Scientist: The target is a DUF736 domain-containing protein from Alphaproteobacteria: MSSKLASLTKNDKDIFVGTLATMAVRTRISIVPNAKAHGDQPDYRIFANGDYEIGAAWKKMSETTGNEYLSVKMAAPELGAMAIYANVIALDQIGEDNVTHLMLWSAREPQASASQMAA

The starting nanobody, numbered sequentially along its chain, is: QVQLVESGGGLVQAGGSLRLSCAASGFTVSSYAMGWYRQAPGKQRELVAAIFRNGKIKYGDSVKGRFTISRGNAKNTVYLQMNSLSVEDTAVYYCARFVFDSEYVDSEDLQAYWGQGTQVTVSS

This is the structural model for those sequences.
């Protein structure tokens, strides 16, 4: 099962850019800081093709490693009937084509992690 | 040069134990997430165990409670203690240095440095 949905480059303005690729969709995306983030608002908003909003992301701390990552939720008609959940994870070293992060699909189980993401 | 050299594989009877070693050179094992994958004939490579920079550990579901990963930082080596072996554990075991320090290390798209592998064969 392939888990990689995107290879992303984070720039010095804290914006992540790359190509989202699924079986049905291939489009440029950007993950952009949310200027008025507070409490339960997302830390980032996700856009396709410049200004079509398709999702949001929240900064999380891994309980396992202690490293920060982004928890991603995307939903749009073009992505199908169900939301796509993923995590954005930093590479230890810059990869090919200046890739700094990977967006990895989370195989959604109807379990506790689903209820944690519902908030 | 990054090198990973596995040793300790072999033939063992079901119920037995083996200890695999992965000697690393060209980097410090404690500075990276390290782990073991295995590949049985006709199957995809699967995560066996990972040890992260902070020392926390993730095991594959099929080996929990039977296998133990550890590292000897003084010897720059990663170990896999395998107990209660069964025929389903027969595989080539690969040491890996992962490209990120995250519990999501079982992605097939991950770039890692791999060893040549060591064969483990469990007979009934």
């Amino acid at each position: 099962m392939s888990s990689k949905l995107a290879s992303l480059t984070k720039n010095d303005k804290d914006i992540f850019v790359g190509t989202l690729a699924t079986m049905a969709v291939r489009t440029r995306i950007s993950i952009v800081p949310n200027a008025k983030a507070h409490g339960d608002q997302p830390d980032y908003r996700i856009f396709a093709n410049g200004d079509y909003e398709i999702g949001a992301a929240w900064k999380k701390m891994s309980e396992t490693t202690g490293n920060e990552y982004l928890s991603v939720k995307m939903a749009a008609p073009e992505l199908g009937a169900m939301a796509i959940y993923a995590n954005v994870i930093a590479l230890d070293q810059i990869g090919e084509d200046n890739v700094t992060h990977l967006m990895l699909w989370s195989a959604r189980e109807p379990q506790a992690s689903a209820s944690q993401m519902a908030a | 040069q990054v090198q990973l050299v596995e040793s300790g594989g072999g033939l063992v009877q079901a119920g037995g134990s083996l200890r695999l070693s992965c000697a690393a050179s060209g980097f410090t094992v404690s500075s990276y997430a390290m782990g073991w994958y295995r590949q049985a004939p006709g199957k995809q490579r699967e995560l066996v165990a990972a040890i992260f920079r902070n020392g926390k550990i993730k095991y594959g579901d099929s080996v929990k409670g039977r296998f133990t990963i550890s590292r000897g930082n003084a010897k720059n080596t990663v170990y896999l203690q395998m107990n209660s072996l069964s025929v389903e554990d027969t595989a080539v075991y690969y040491c890996a240095r992962f490209v990120f320090d995250s519990e999501y290390v079982d992605s097939e798209d991950l770039q890692a440095y791999w060893g040549q592998g060591t064969q483990v064969t469990v007979s009934s």

All structures and binding outcomes here are computational predictions, and none has been measured.

Is the binder mutation p.Phe52Tyr a gain or a loss for binding?

Colleague: A large predicted loss. The binder's Phe52, in CDR2, rests against target Thr64 and Thr65. Tyrosine adds only a hydroxyl, which may lack room or a partner there, but the variant has no reliable pose to confirm that.

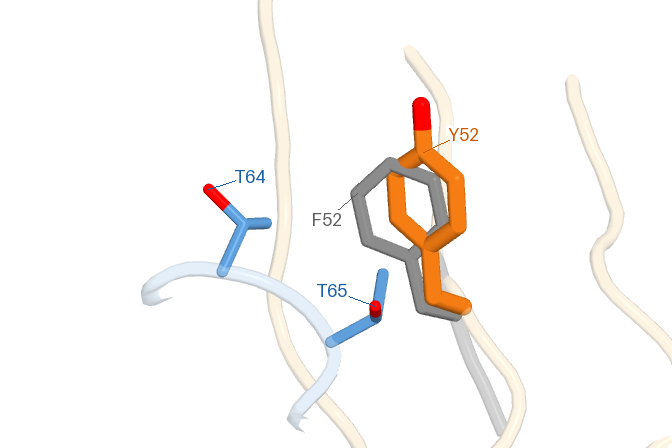
The p.Phe52Tyr variant is laid onto the earlier pose, with the old side chain gray, the new one orange and target Thr64 and Thr65 blue. Throughout, dashed lines are the polar contacts of just the one model drawn; only those that persist from model to model count as bonds in the text.

Scientist: Is it true that p.Glu103Asn + p.Ser107Thr binds more poorly than the running best?

Colleague: Yes, far more poorly in the prediction. In the binder's CDR3, Glu103 hydrogen-bonds to target Ser62 and lies against Thr64, while binder Ser107 grazes target Ser3. The variant cannot be placed with confidence, and this step does not separate the two mutations.

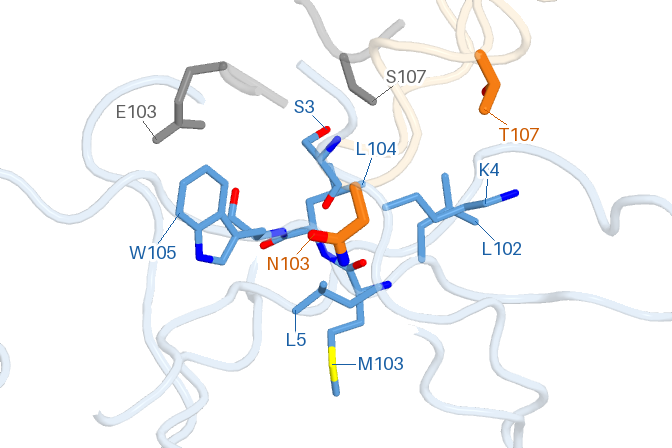
The p.Glu103Asn + p.Ser107Thr variant is overlaid on the earlier pose near target Ser3, Lys4 and Leu104.

Scientist: Does p.Asn54Thr + p.Ser102Val reduce binding?

Colleague: Yes, predicted binding falls sharply. Asn54 in CDR2 hydrogen-bonds to the backbone of target Thr64 and Thr65, and Ser102 in CDR3 touches target Ile89. Both replacements branch close to the backbone and might fit awkwardly, though no dependable pose shows whether either does.

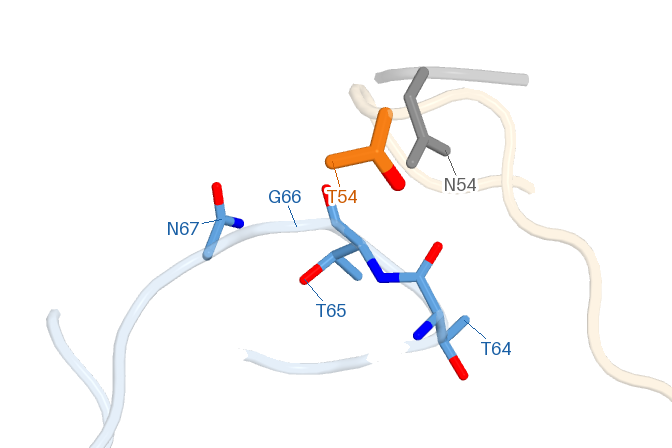
The p.Asn54Thr mutation is shown on the earlier pose beside target Thr64, Thr65, Gly66 and Asn67.

Scientist: Does p.Val99Tyr + p.Glu103Asn bind less or more avidly than the running best?

Colleague: Much less avidly, as modelled. Val99 in CDR3 leans on target Leu91 and forms a backbone-to-backbone hydrogen bond with Asp92. The variant's contacts are uncertain, and because the binder's Glu103 changes too, the tyrosine cannot be singled out.

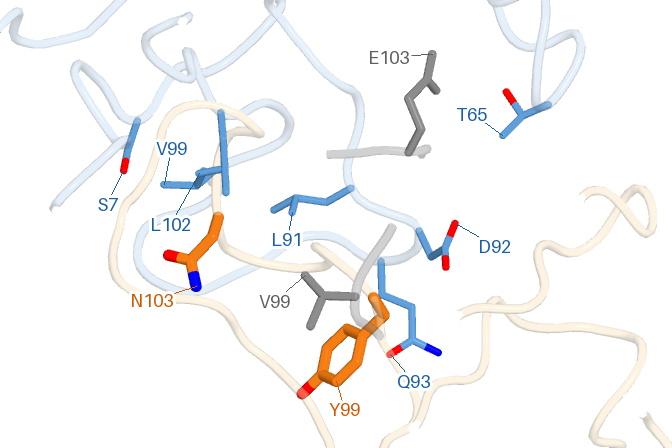
The p.Val99Tyr + p.Glu103Asn variant is laid onto the earlier pose near target Thr65, Leu91 and Asp92.

Scientist: How would you label p.Asn54Ser + p.Ser102Gly: gain, loss or neutral?

Colleague: A large computed loss, with no trustworthy pose. Serine may be too short to reach the target backbone as the binder's Asn54 does, and glycine removes the side chain that meets target Ile89. Either or both could be responsible.

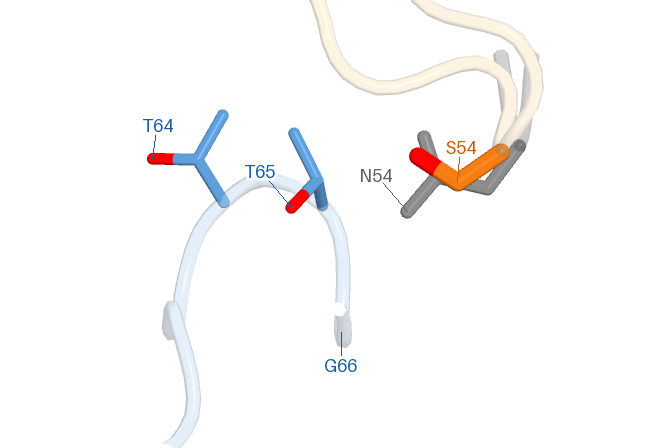
The p.Asn54Ser mutation is shown on the earlier pose beside target Thr64, Thr65 and Gly66.

Scientist: Is p.Glu103Asn by itself a gain or a loss?

Colleague: A large predicted loss, again without a settled pose. Asparagine is shorter than glutamate and uncharged, so it probably cannot keep the hydrogen bond to target Ser62. This mutation could account for both earlier pairs containing it, which leaves the effects of its partners unknown.

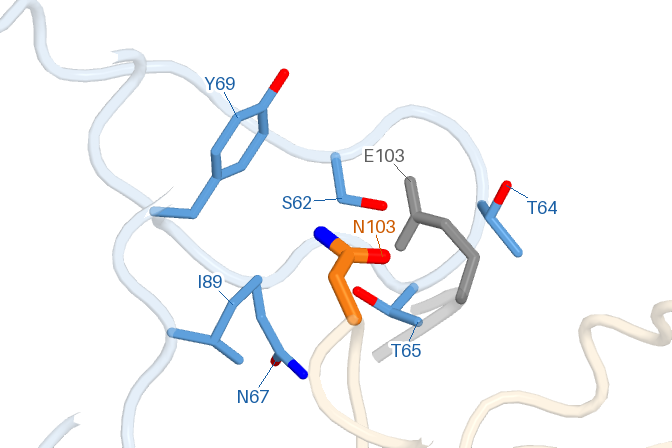
The p.Glu103Asn variant is overlaid on the earlier pose near target Ser62, Thr64, Asn67 and Tyr69.

Scientist: Is p.Ser107Leu a poorer binder than the running best?

Colleague: Yes, it is expected to be far poorer. The binder's Ser107 only brushes target Ser3, yet with leucine the complex has no convincing pose. A light contact need not mean spare room, and a bulky hydrophobic group may crowd the site or reshape CDR3.

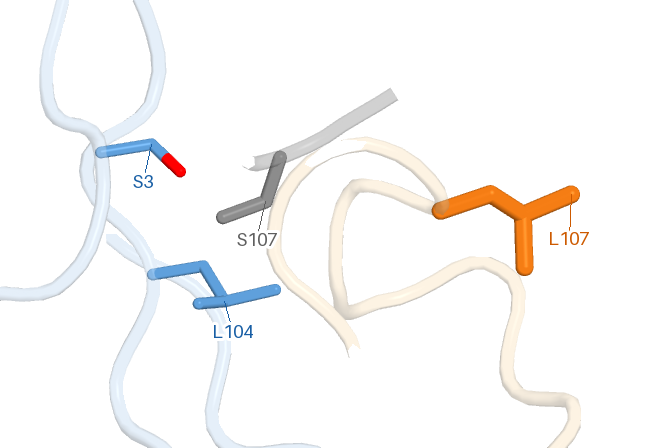
The p.Ser107Leu variant is laid onto the earlier pose beside target Ser3 and Leu104.

Scientist: Does p.Phe52Ser + p.Arg53Ser reduce binding?

Colleague: Yes, greatly, according to the prediction. CDR2 gives up both the ring that covers target Thr64 and Thr65 and the arginine that forms a salt bridge with target Asp92. Small serines probably replace neither, although the pose is uncertain and their shares cannot be separated. The starting design remains the running best.

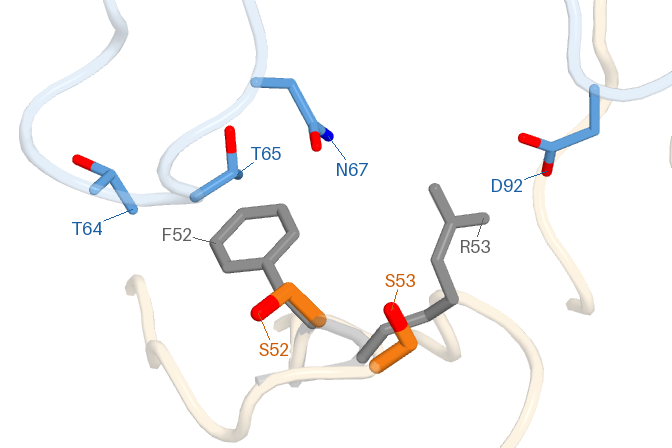
The p.Phe52Ser + p.Arg53Ser variant is overlaid on the earlier pose near target Thr64, Thr65, Asn67 and Asp92.

Scientist: Does p.Phe100Ala bind less or more avidly?

Colleague: More avidly, as modelled, and it becomes the running best. Phe100 in CDR3 sits against target Ile89, Leu91, Leu102 and Leu104, whereas alanine only skims Ile89 through Asp92. Elsewhere, binder Glu108 now meets target Met1, and binder Asp109 touches target Ser2 and hydrogen-bonds to the backbone of Ser3. Removing the ring may let the loop settle against the target's N-terminus.

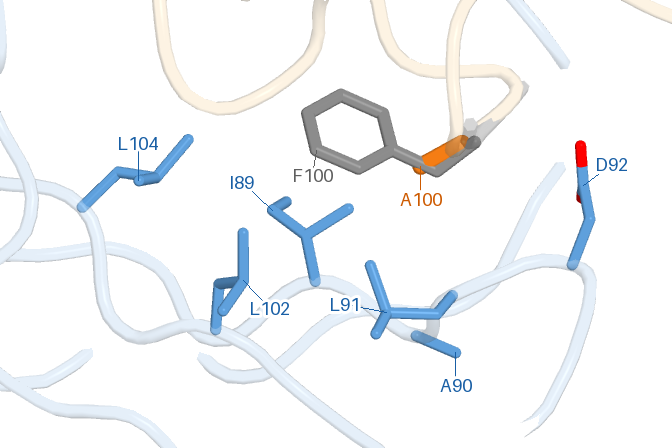
The p.Phe100Ala mutation is shown with target Ile89, Leu91, Leu102 and Leu104.

Scientist: On that new background, is p.Ala100Gly a gain, a loss or neutral?

Colleague: A large predicted loss. Alanine's contact with target Ile89 through Asp92 is slight, but the glycine variant has no reliable pose. Glycine allows many more backbone conformations, so the methyl group may matter mainly for holding CDR3 in shape.

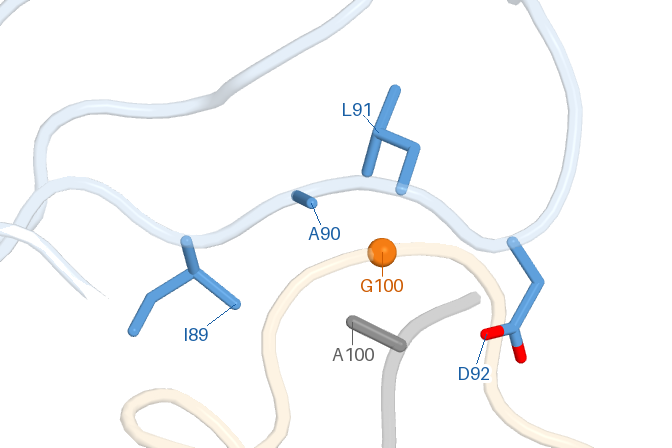
The p.Ala100Gly variant is laid onto the earlier pose beside target Ile89, Ala90, Leu91 and Asp92.

Scientist: Would you call p.Tyr104Phe a gain or a loss?

Colleague: A computed gain, and it is carried forward. Tyr104 in CDR3 hydrogen-bonds to target Asn87 and lies against both Asn87 and Ile89. Phenylalanine loses that bond, keeps the packing and also reaches target Tyr69. This patch of strands seems to suit a plain aromatic ring better than one bearing a hydroxyl.

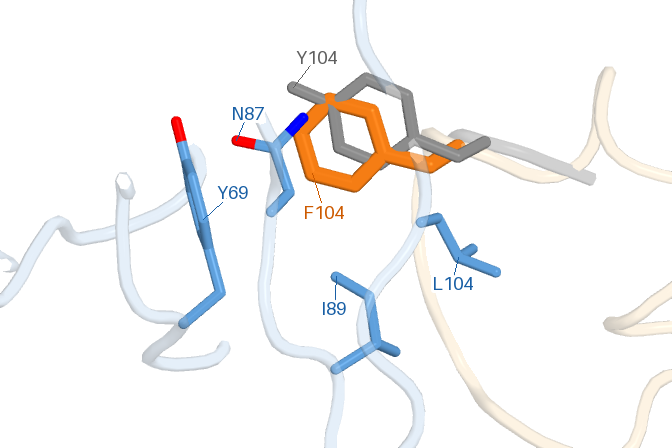
The p.Tyr104Phe mutation is shown with target Tyr69, Asn87, Ile89 and Leu104.

Scientist: Is it true that p.Val99Lys binds more poorly than the running best?

Colleague: No, predicted binding is comparable, and the running best is unchanged. Lysine keeps the backbone hydrogen bond with target Asp92 and the contact with Leu91, presumably through its hydrocarbon stem. The binder's Ser102 loses touch with target Ile89 at no evident cost.

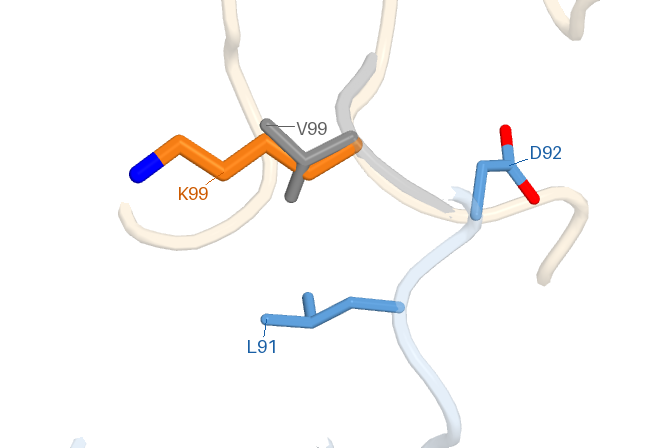
The p.Val99Lys mutation appears beside target Leu91 and Asp92.

Scientist: Does p.Glu108Val reduce binding?

Colleague: No, modelled binding holds, though the mutation is not kept. Glu108 in CDR3 rests on target Met1 and hydrogen-bonds to its backbone, while valine makes no lasting contact. A new hydrogen bond from the backbone of binder Phe104 to target Ser2 may compensate.

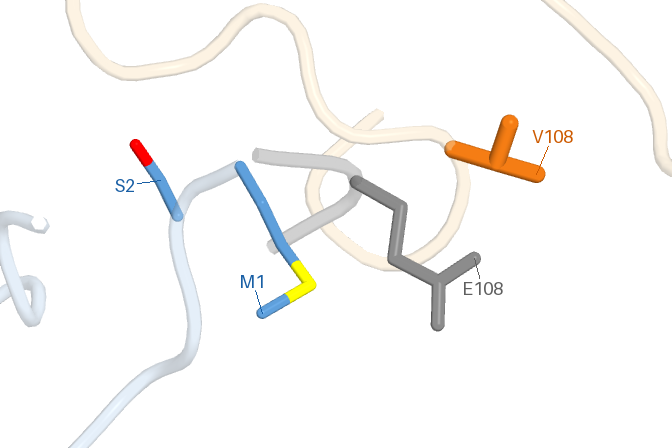
The p.Glu108Val mutation is shown with target Met1 and Ser2.

Scientist: Made in the present running best, does p.Glu103Asn bind less or more avidly?

Colleague: Much less avidly, by prediction. Asparagine still touches target Thr64, but the hydrogen bond to Ser62 is gone, and added packing between binder Asn54 and target Thr65 does not make up for it. That supports the idea that glutamate's reach or charge matters here.

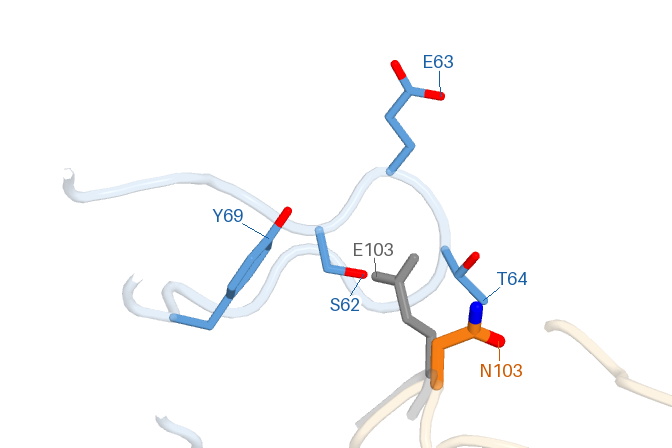
The p.Glu103Asn mutation appears with target Ser62, Glu63, Thr64 and Tyr69.

Scientist: How would you label p.Val99Lys + p.Gln111Val: gain, loss or neutral?

Colleague: A predicted gain, and both mutations join the running best. Lysine preserves valine's contacts with target Leu91 and Asp92, and CDR3 position 111 has no stable target contact before or after. Binder Leu110 now meets target Ile89, while binder Ser102 and Glu103 lose their packing against target Ile89 and Thr64, respectively. Since lysine alone is neutral, Val111 seems to make the difference, by itself or together with lysine, perhaps by shifting the loop.

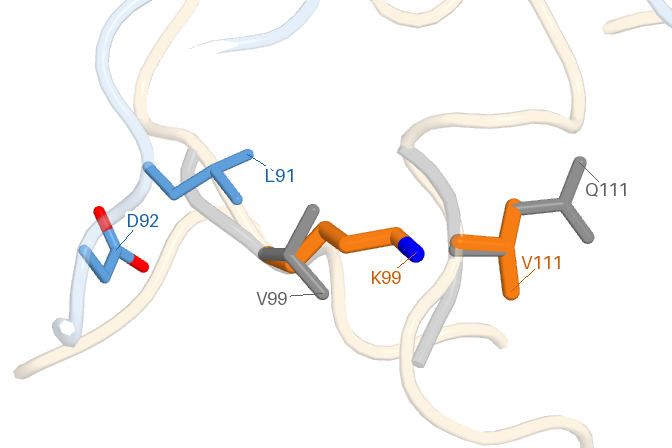
The p.Val99Lys + p.Gln111Val mutations are shown with target Leu91 and Asp92.

Scientist: Is p.Ala100Tyr a gain or a loss?

Colleague: A large computed loss. Tyrosine presses against target Ile89, Leu91 and Leu104, where alanine makes little contact, and binder Glu103 regains target Thr64. However, binder Glu108 and Asp109 lose their hydrogen bonds to the backbone of target Met1, Ser3 and Lys4. As with phenylalanine, a ring here seems to buy local packing at the expense of the target's N-terminus.

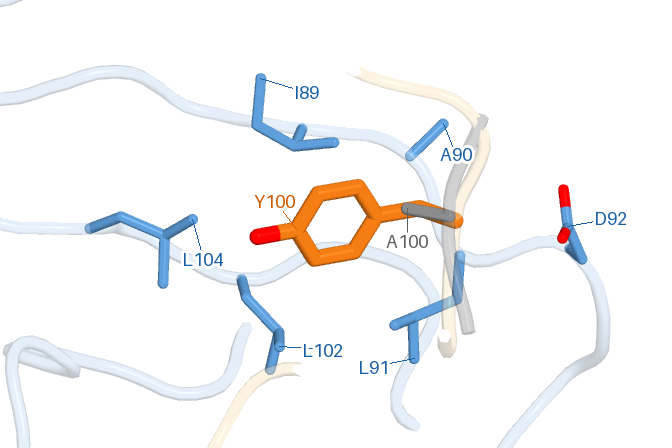
The p.Ala100Tyr mutation appears with target Ile89, Leu91, Leu102 and Leu104.

Scientist: Does p.Phe98Trp bind more poorly than the running best?

Colleague: Yes, it is predicted to bind more poorly and is not kept. At this CDR3 position, either ring only grazes target Asp92, so the contacts do not explain the loss.

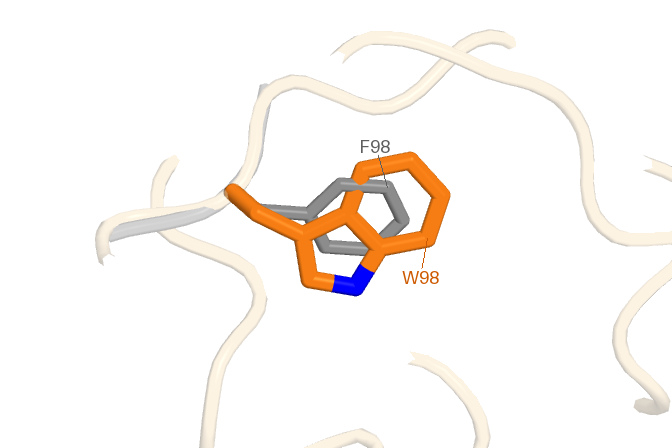
The p.Phe98Trp mutation is shown with no target residue close enough to be drawn.

Scientist: Which design is best overall?

Colleague: The one carrying p.Val99Lys + p.Phe100Ala + p.Tyr104Phe + p.Gln111Val. It is predicted to bind far better than the start, with a confidently modelled interface. Its sequence is: QVQLVESGGGLVQAGGSLRLSCAASGFTVSSYAMGWYRQAPGKQRELVAAIFRNGKIKYGDSVKGRFTISRGNAKNTVYLQMNSLSVEDTAVYYCARFKADSEFVDSEDLVAYWGQGTQVTVSS

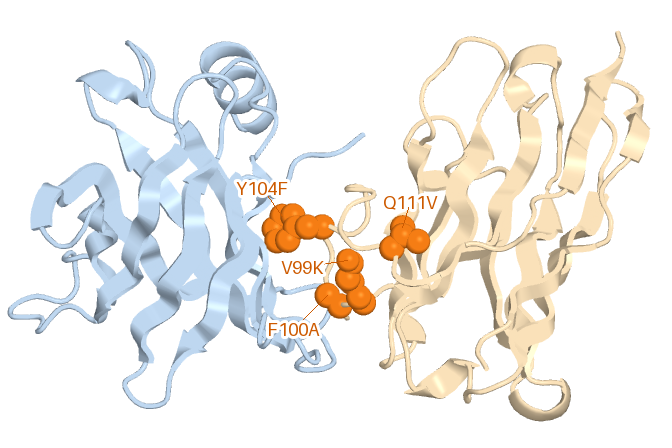
The whole final complex shows the target in pale blue, the binder in pale orange and the side chains that differ from the start as orange spheres.

Scientist: What does this target want from a binder?

Colleague: In CDR2, the predictions favor keeping Phe52 against target Thr64 and Thr65. Beside it, binder Arg53 pairs with target Asp92, and binder Asn54 and Lys56 hydrogen-bond to the target backbone from Glu63 to Thr65, although no step isolates those three.

In CDR3, they favor glutamate at 103 to reach target Ser62, phenylalanine at 104 against target Tyr69, Asn87 and Ile89, and alanine at 100. That small side chain appears to help binder Asp109 engage target Ser2 through Lys4. Binder Asp101 bonds to target Asn67, and binder Leu110 covers target Ile89 and Leu104. Binder position 99 accepts valine or lysine beside target Leu91, with lysine favored in combination with Val111, and position 108 tolerates valine in place of glutamate.

In the binder, the predictions argue against an aromatic ring or glycine at 100, asparagine at 103, tyrosine at 52, leucine at 107 and tryptophan at 98. They favor side chains that let the whole of CDR3 fit the target, even when a larger one would offer more local contact.